# Designing a minibinder against flagellar FliJ

The target is the flagellar FliJ protein from Alteromonadaceae.

Target sequence: MEQRKEDKMASDFAKAQQDLQEHEMRQQALNEHKAQYMQDVMDRGRAGVDIQQMNRFQAFIGKLDQACSLQANKVTTARKVVDQRRALWLNQQRKRKAIEALIDKQKQAMQLAEQRAEQKMFDEFAMQQFVRKQLT

Starting binder, 66 residues: VSSTEAALVAAAMAMFLADATDGDDNDGGFDSIRKRARKLIRLVLDLLDDDSDDDDDALRDADDAA

Modelled complex:
Amino acid sequence: MEQRKEDKMASDFAKAQQDLQEHEMRQQALNEHKAQYMQDVMDRGRAGVDIQQMNRFQAFIGKLDQACSLQANKVTTARKVVDQRRALWLNQQRKRKAIEALIDKQKQAMQLAEQRAEQKMFDEFAMQQFVRKQLT
Amino acid sequence: VSSTEAALVAAAMAMFLADATDGDDNDGGFDSIRKRARKLIRLVLDLLDDDSDDDDDALRDADDAA
């Protein structure tokens, strides 16, 4: 039961890590292609472009910045999810280990009690045989 | 909402690109800009596909988890 919960939470953690990596890759791609676009616009501006054309290129950059901000928020959220899934997994692992330690401690106590009961039974039998011989 | 916002951004980007290159008949100088802009629009549209995932649910779970 507890091992299955821990395994599920480890899987949830791994999925969250994969999702974060995908978001980070998309953020990196946006930033890289944005930089390339901005460089080309700057180069074209130095070669001479109509001011209306330049304004349209700059408006495109403005909207692209909005998309980059949306993606940055997704990366931030995905990082929070990874942290949460890690904490849940580690907390469940701690719980499982604590339960296993209690079971092992009780098992050892039961085995020791069994051993003591057997020894008492043998001692009582030996005493009965000794007493019998003394009376006989 | 986040999904709608990304769609509006992609639409605005496409409109600006079309306006910016409307008079570009024979000038190879804009081919590079147009190509990069199309790539960027595609990347932003890919955010819409990713937004259909559980991002909003994940945000809610992360806030609740404390």
């Amino acid at each position: 039961m507890e091992q299955r919960k821990e395994d599920k939470m480890a899987s949830d953690f791994a999925k969250a890590q994969q999702d974060l990596q995908e978001h980070e890759m998309r953020q990196q791609a946006l930033n890289e292609h944005k930089a390339q676009y901005m460089q080309d616009v700057m180069d074209r501006g130095r070669a001479g472009v109509d001011i209306q054309q330049m304004n349209r290129f700059q408006a495109f950059i403005g909207k692209l910045d909005q998309a980059c901000s949306l993606q940055a928020n997704k990366v931030t959220t995905a990082r929070k999810v990874v942290d949460q899934r890690r904490a849940l997994w580690l907390n469940q692992q701690r719980k499982r280990k604590a339960i296993e330690a209690l079971i092992d401690k009780q098992k050892q106590a039961m085995q020791l009690a069994e051993q003591r009961a057997e020894q008492k039974m043998f001692d009582e039998f030996a005493m009965q045989q000794f007493v019998r011989k003394q009376l006989t | 909402v986040s999904s709608t916002e990304a769609a509006l951004v992609a639409a605005a980007m496409a409109m600006f690109l079309a306006d910016a290159t409307d008079g570009d008949d024979n000038d190879g100088g804009f081919d590079s800009i147009r190509k990069r802009a199309r790539k960027l629009i595609r990347l932003v549209l890919d955010l819409l596909d990713d937004d259909s995932d559980d991002d909003d649910d994940a945000l809610r779970d992360a806030d609740d988890a404390a």

Every structure here is computed, and every gain, loss or tie in binding is a prediction rather than a measurement.

## Around the target's Arg44 and Phe57

The first trial makes A20V, F30I, D55K and A65I. The binder's Ala20 touches the target's Arg56 and Phe57 and hydrogen-bonds through its backbone to Gln53, while Phe30 lies against the target's Arg44, Val49, Gln53 and Phe57. Asp55 hydrogen-bonds to the target's His23, and Ala65 grazes its Gln84.

Predicted binding deteriorates, so the starting design remains the baseline. Of these partners, Val20 keeps only Phe57, Ile30 keeps Arg44 and Phe57, and Lys55 and Ile65 keep none. The thinner interface may explain the drop, though no single substitution can be blamed.

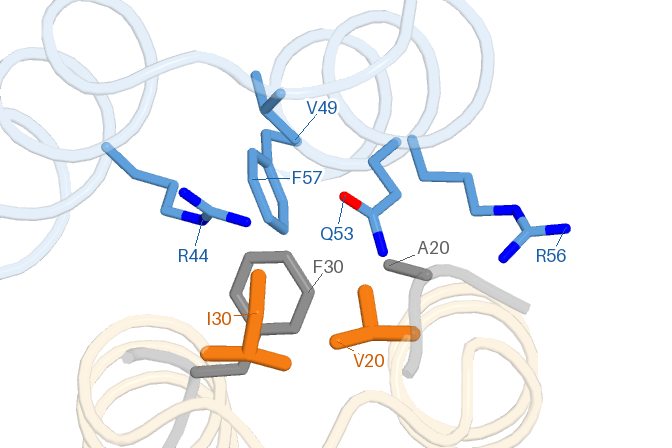
F30I and A20V near the target's Arg44, Gln53 and Phe57, with old side chains in gray, new ones in orange and target residues in blue. The close-ups each come from a single predicted structure, whose polar contacts are dashed; the description keeps to bonds found in a majority of the models.

Next come I33N, R36K, L59G and A62K. On the binder's second helix, Ile33 nestles among the target's Tyr37, Asp40, Val41, Arg44 and Phe57, and Arg36 forms a salt bridge with Asp40 and a hydrogen bond with Gln36. In the binder's tail, Leu59 touches the target's Thr77 and Ala62 brushes Gln84.

The modelled hold on the target loosens sharply, and no reliable arrangement of the complex emerges. Putting polar asparagine into a largely hydrophobic pocket is a plausible cause.

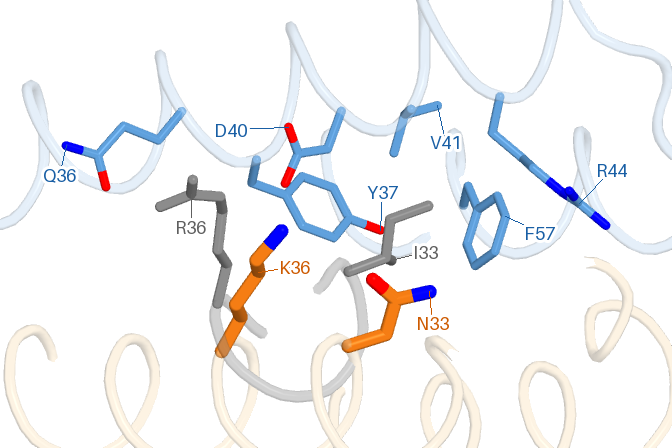
I33N and R36K overlaid on the baseline pose, near the target's Gln36, Tyr37, Asp40 and Phe57.

## The face around the target's Phe60 and Lys63

The third trial pairs V9D with D51Y. Val9, on the binder's first helix, rests against the target's Lys63 and Ala67, and the binder's Asp51 forms a salt bridge with the target's Lys74.

The binder appears in the prediction to bind far less tightly, with no dependable placement. Aspartate may sit poorly in a spot suited to a nonpolar group, even with lysine nearby, and tyrosine cannot replace the salt bridge.

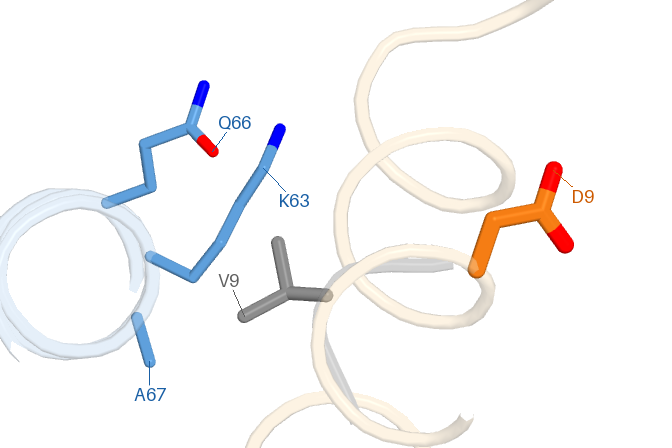
V9D superimposed on the baseline pose, beside the target's Lys63, Gln66 and Ala67.

M13K, F16N, D55Y and D61I follow. The binder's Met13 and Phe16 both cover the target's Phe60 and Lys63, with Met13 also reaching Leu64 and Phe16 reaching Ala59. Asp55 has its hydrogen bond to the target's His23, and Asp61 skims the target's Gln84 and Arg85.

The prediction is a much worse binder, with an uncertain position on the target. Making neighbouring turns of the helix polar probably strips the hydrophobic cover from Phe60.

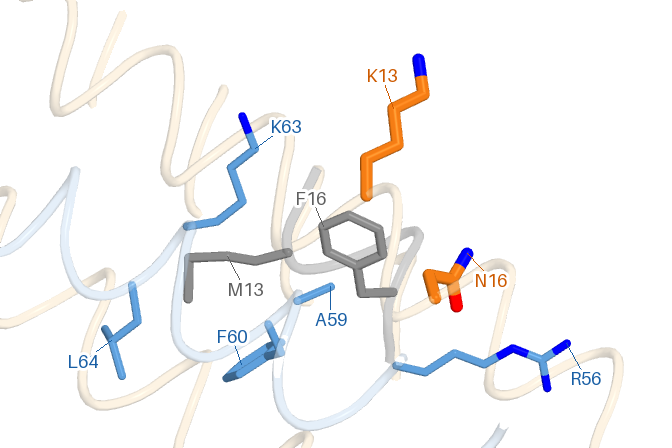
F16N and M13K laid onto the baseline pose, facing the target's Ala59, Phe60, Lys63 and Leu64.

Another trial combines F16W, D27N and F30N. The binder's Phe16 sits by the target's Phe60 and its Phe30 by the target's Phe57, while the loop residue Asp27 has no lasting partner.

With these in place, computed binding falls steeply and the complex cannot be modelled with confidence. Tryptophan may be too bulky for position 16, though the accompanying substitutions leave that unproven.

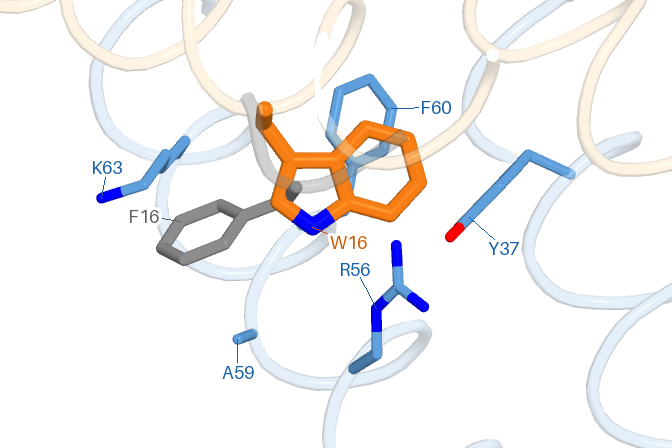
F16W among the target's Tyr37, Arg56, Ala59, Phe60 and Lys63.

V9Q, I33V and D50E are tried together. The binder's Val9 meets the target's Lys63 and Ala67, and Ile33 fills the pocket by Tyr37 and Phe57. The binder's Asp50 hydrogen-bonds to the target's His23 and pairs with its Arg26.

Predicted binding deteriorates badly, leaving no trustworthy bound structure. Although I33V and D50E look conservative, valine could underfill the pocket, and glutamine makes position 9 polar.

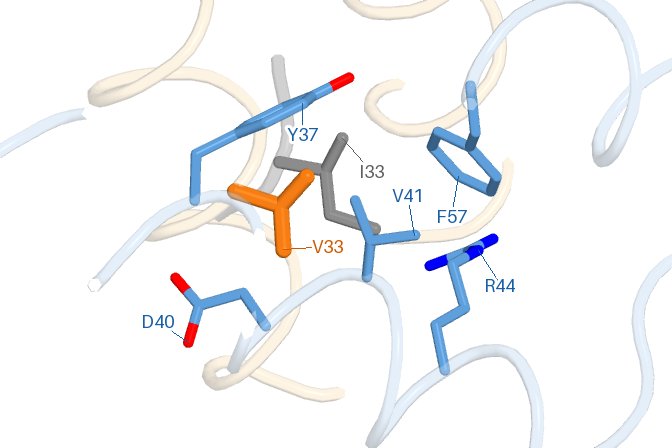
I33V near the target's Tyr37, Asp40, Val41, Arg44 and Phe57.

The seventh trial makes V9T, M13Y, D61E and A62W. The binder's Val9 and Met13 share the target's Lys63, with Met13 also on Phe60 and Leu64. Asp61 and Ala62 only brush the target near Gln84.

The computed hold loosens greatly, and the binder finds no clear seat. Threonine adds polarity, and a rigid tyrosine may not fit where flexible methionine does.

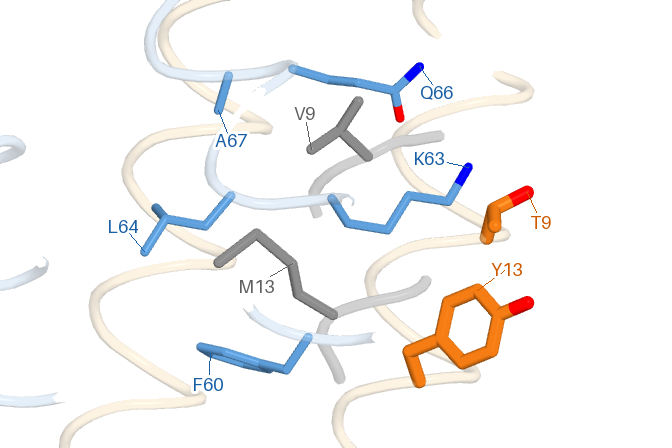
M13Y and V9T overlaid on the baseline pose, near the target's Phe60, Lys63, Leu64 and Ala67.

## Charged edges and the first helix

D50R and A58L come next. The binder's Asp50 engages the target's His23 and Arg26, and Ala58 lightly touches the target's Val81.

The modelled binder appears to bind about as tightly, and the baseline stays. Arg50 forms a salt bridge with the target's Glu22 but sits near the like-charged Arg26, while Leu58 settles against Val81. The binder's Asp54 takes over hydrogen bonding to His23. This edge seems able to trade partners, so a negative charge at position 50 looks dispensable.

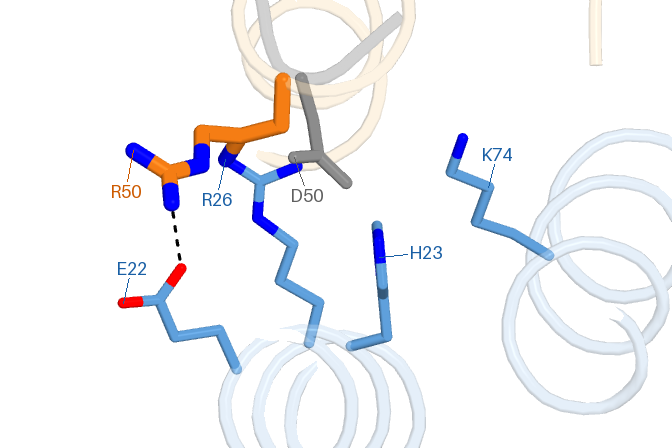
D50R near the target's Glu22, His23 and Arg26.

The ninth trial tests M13E, D19E and D27R. The binder's Met13 lies on the target's Phe60, Lys63 and Leu64, and Asp19 hydrogen-bonds through its backbone to the target's Arg56. Asp27 makes no steady contact.

The result is a far worse predicted binder, with no credible docking. Lysine, tyrosine and glutamate at position 13 have now all accompanied large losses. That suggests a need for a flexible nonpolar side chain, although none was tried alone.

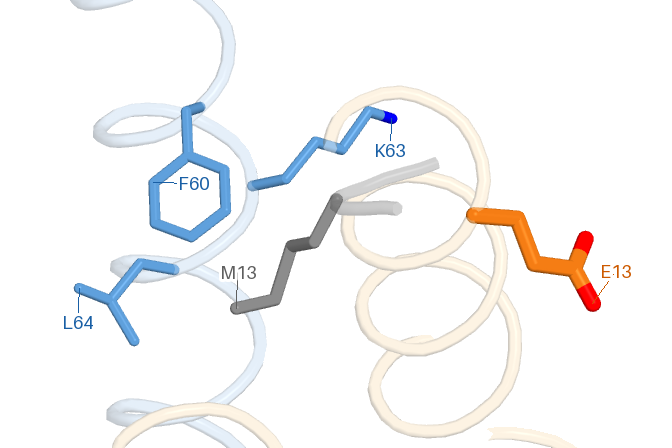
M13E placed on the baseline pose, facing the target's Phe60, Lys63 and Leu64.

F16L is then paired with G29Q. The binder's Phe16 contacts the target's Ala59, Phe60 and Lys63, and Gly29, early in the second helix, just grazes the target's Arg44.

With both in place, predicted binding rises, and this design becomes the baseline. Leu16 keeps the same partners and Gln29 leans against Arg44, although Asp19 loses its backbone hydrogen bond. Leucine may offer the nonpolar surface that asparagine lacks without tryptophan's bulk, and glutamine favors a helix more than glycine does. Either could account for the gain.

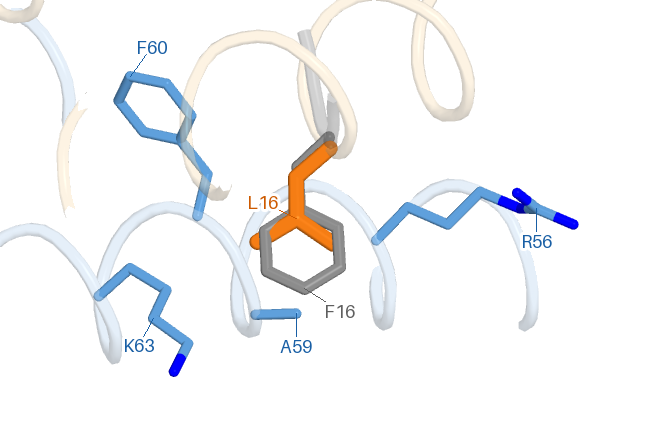
F16L beside the target's Arg56, Ala59, Phe60 and Lys63.

The following trial makes V1S, A12L and S52D. In this baseline, the binder's Val1 touches the target's Lys74, Ala12 sits against Lys63, and Ser52 brushes His23.

Modelled binding deteriorates. Ser1 and Asp52 have no steady partners, and Leu12 only skims the target's Phe60 and Lys63. The binder's Leu8 gains contacts, but its Met13 comes away from Phe60 and Leu64. The larger residue at position 12 may be levering the first helix out of its seat.

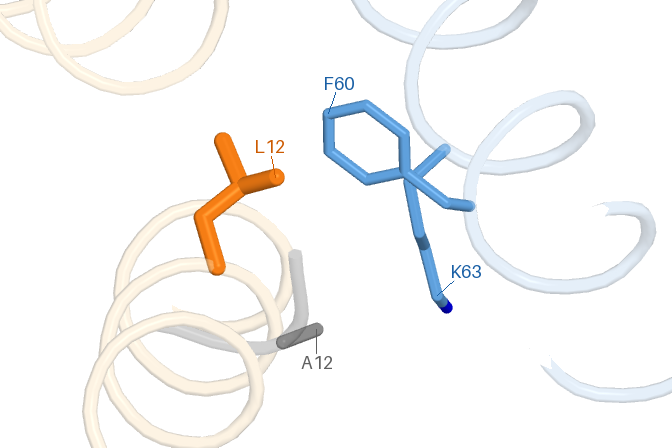
A12L next to the target's Phe60 and Lys63.

## The second helix, from the target's Arg44 to Arg26

L40Y and V44M alter the middle of the binder's second helix. Leu40 is surrounded by the target's His33, Lys34, Tyr37, Phe60 and Leu64, and Val44 meets the target's Ala67.

The predicted hold loosens drastically, and no convincing complex forms. Such an enclosed site may have no room for tyrosine's ring and hydroxyl, though the longer methionine could also contribute.

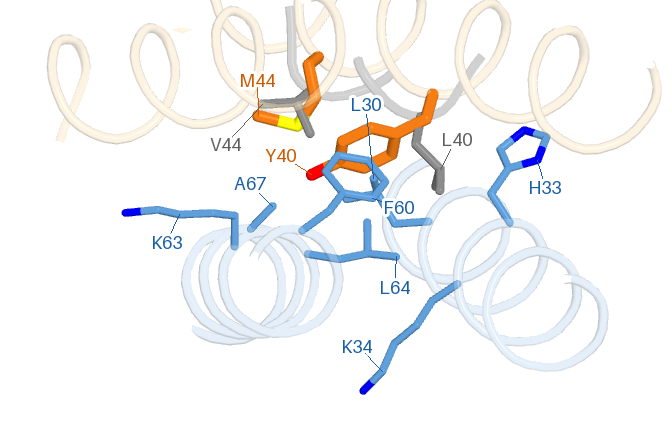
L40Y and V44M superimposed on the baseline pose, near the target's His33, Lys34, Phe60, Leu64 and Ala67.

Next are F30D and D53R. The binder's Phe30 spans the target's Arg44, Val49, Gln53 and Phe57, whereas Asp53 has no regular partner.

In the model, the binder appears to bind just about as tightly, and the baseline is kept. Asp30 forms a salt bridge with Arg44, Arg53 stays unengaged, and the binder's Ala20 loses its hydrogen bond to Gln53. The new charge pair may offset the lost packing, which suggests that position 30 need not be aromatic.

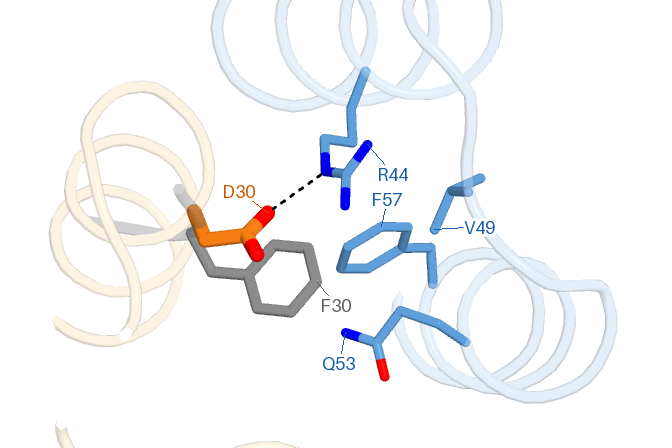
F30D near the target's Arg44, Val49, Gln53 and Phe57.

V1Q, A20M, R36T and L43P make up another trial. The binder's Val1 touches the target's Lys74, and Ala20 sits close to Gln53, Arg56 and Phe57. The binder's Arg36 pairs with the target's Asp40, and Leu43 lies along Ala29, Leu30 and His33.

This is predicted to be a much worse binder, and it shifts on the target. Gln1 loses contact, Met20 now meets Phe60, Thr36 offers Asp40 a hydrogen bond in place of the salt bridge, and Pro43 merely grazes Leu30. Proline probably distorts the helix, and position 20 may have little room for either methionine or the earlier valine.

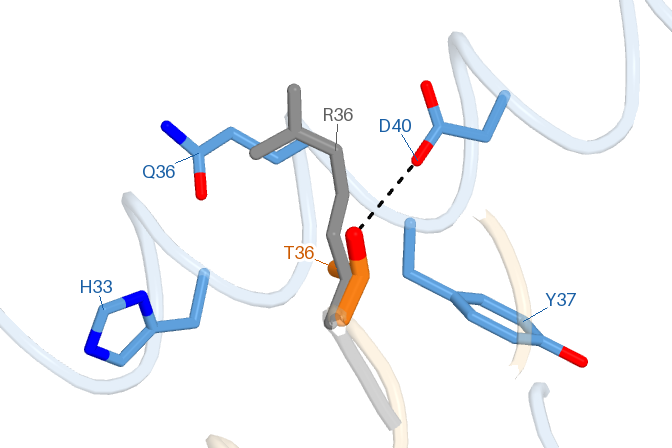
R36T beside the target's His33, Gln36, Tyr37 and Asp40.

The fifteenth trial brings A6L, L17R, S32R and D46L. The binder's Ser32 hydrogen-bonds to the target's Asp40, while Ala6, Leu17 and Asp46 lightly touch the target's Leu70, Phe60 and Arg26, respectively.

With these in place, computed binding falls heavily and the binder's position is unresolved. Arg17 would put a charge beside the hydrophobic center, and Arg32 may be too long to stand in for serine, even opposite an aspartate.

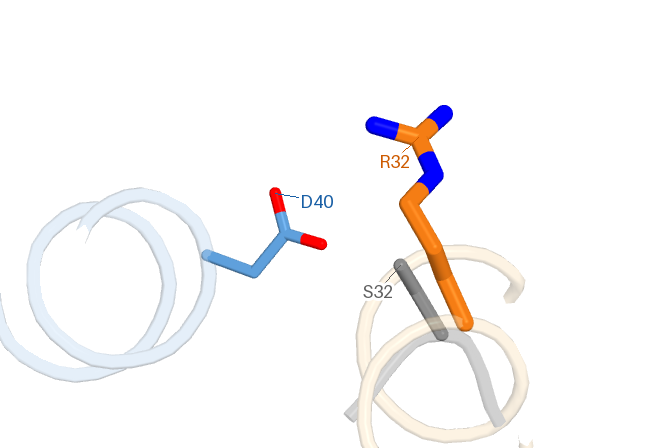
S32R and the target's Asp40.

L43W is tried with D46Q. The binder's Leu43 contacts the target's Ala29, Leu30 and His33, and Asp46 brushes the target's Arg26.

Predicted binding deteriorates markedly. Trp43 touches Arg26, Ala29 and His33, and even hydrogen-bonds to His33, but leaves Leu30. Gln46 has no steady partner, and the binder's Leu40 loses the target's Lys34. The contacts do not fully explain so large a drop. The big ring may disturb nearby packing, or the negative charge near Arg26 may matter.

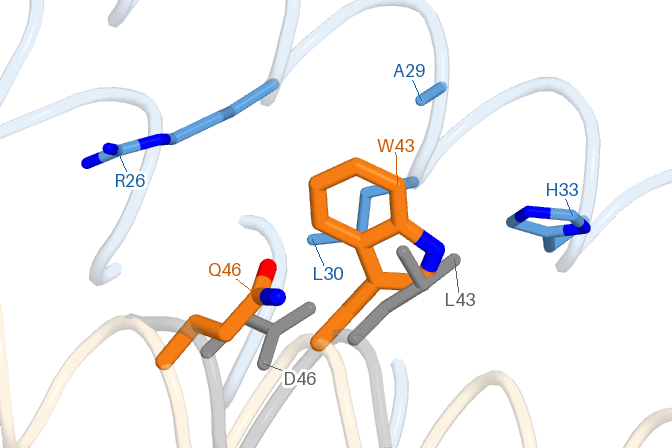
L43W and D46Q near the target's Arg26, Ala29, Leu30 and His33.

M15D, F30M and L47W are next. The binder's Met15 has no steady target contact, and Phe30 occupies the site by Arg44 and Phe57. Leu47 touches the target's Arg26, Leu30 and Gln71, with a backbone hydrogen bond to Lys74.

The modelled hold tightens, and all three substitutions enter the baseline. Trp47 lies across Arg26, Ala29 and Leu30, Met30 keeps Arg44 and Phe57, and Asp15 remains unengaged. The binder's Asp27 gains a salt bridge to the target's Arg44, and its Glu5 a hydrogen bond to Gln66, while Met13 slips off Leu64. Met30 has the same partners as the earlier Ile30, so the broad tryptophan surface or the new polar links may be the likelier source of the gain.

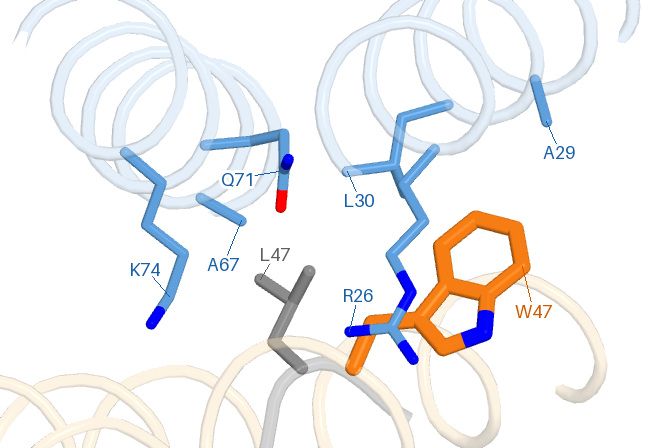
L47W near the target's Arg26, Ala29, Leu30, Gln71 and Lys74.

A11G, A37G, L43M and V44I are made together. The binder's Ala11 has no steady partner, and Ala37 touches the target's Phe60. Leu43 now rests on the target's Leu30 and His33, and Val44 on Ala67.

The binder appears in the prediction to bind more tightly, giving a new baseline. Met43 adds Ala29 to its partners, Ile44 stays on Ala67, Gly37 skims Tyr37 and Phe60, and Gly11 remains free. On the binder's first helix, Met13 regains the target's Lys63 and Leu64, and Leu17 closes onto Phe60. These modest size changes may let both helices seat better, but their effects cannot be separated.

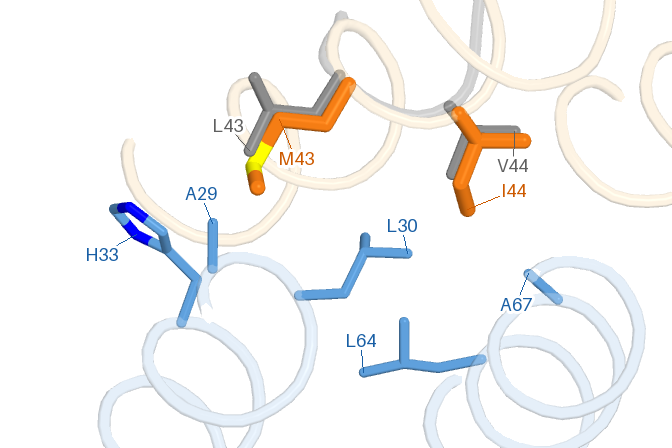
L43M and V44I beside the target's Ala29, Leu30, His33, Leu64 and Ala67.

## The patch at the target's Leu70 and Gln71

S3D is combined with L48F. The binder's Ser3 makes no lasting contact, and Leu48 fits against the target's Ala67, Leu70, Gln71 and Lys74.

The prediction is a worse binder, so neither substitution is kept. Asp3 stays unengaged and Phe48 keeps the same partners, but the binder's Trp47 loses the target's Leu30. The larger ring may nudge its neighbour out of place, and a new contact between the binder's Ala62 and the target's Gln84 apparently does not compensate.

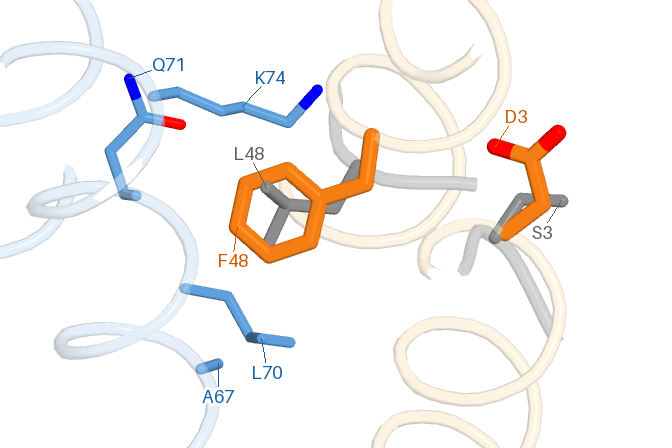
L48F and S3D, shown with the target's Ala67, Leu70, Gln71 and Lys74.

## What FliJ asks of a binder

The best design carries A11G, M15D, F16L, G29Q, F30M, A37G, L43M, V44I and L47W. It is predicted to bind far better than the starting design, with a confidently modelled interface.

Final sequence: VSSTEAALVAGAMADLLADATDGDDNDGQMDSIRKRGRKLIRMILDWLDDDSDDDDDALRDADDAA

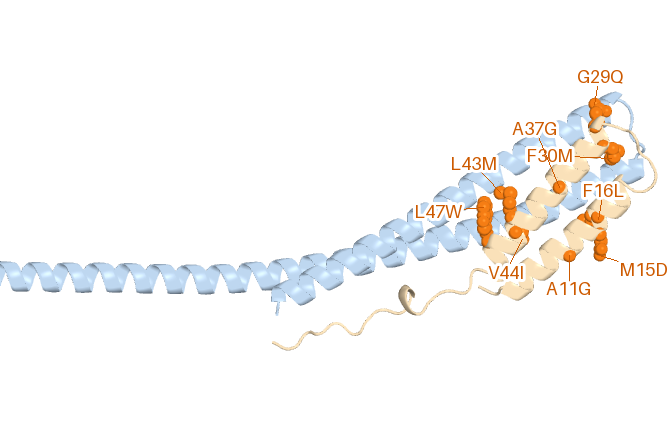
The final complex, with the target in pale blue, the binder in pale orange and side chains that differ from the start as orange spheres.

Because the substitutions came in groups, preferences at single positions are inferences. The predictions favor a nonpolar center, with the binder's Met13, Leu16, Leu17, Leu40 and Ile41 around the target's Phe60, and its Ile33 in the pocket by Tyr37 and Phe57. Along the first helix, they favor valine at 9 and small residues at 12 and 20. Along the second, they favor methionine at 43 and tryptophan at 47 over the target's Ala29 and Leu30, with aliphatic Ile44 and Leu48 by its Ala67.

At the rim, the favored design sets the binder's Ser32 and Arg36 against the target's Asp40, Asp27 and Gln29 against Arg44, Asp51 against Arg26, and Glu5 against Gln66. Binder positions 30 and 50 look more forgiving, with methionine or aspartate workable at 30 and a charge reversal tolerated at 50.

The predictions argue against polar or charged residues at binder positions 9, 13, 16, 17 and 33, and against proline within the second helix. They also discourage extra bulk at 12 and 20, tryptophan at 16 or 43, tyrosine at 40 and phenylalanine at 48.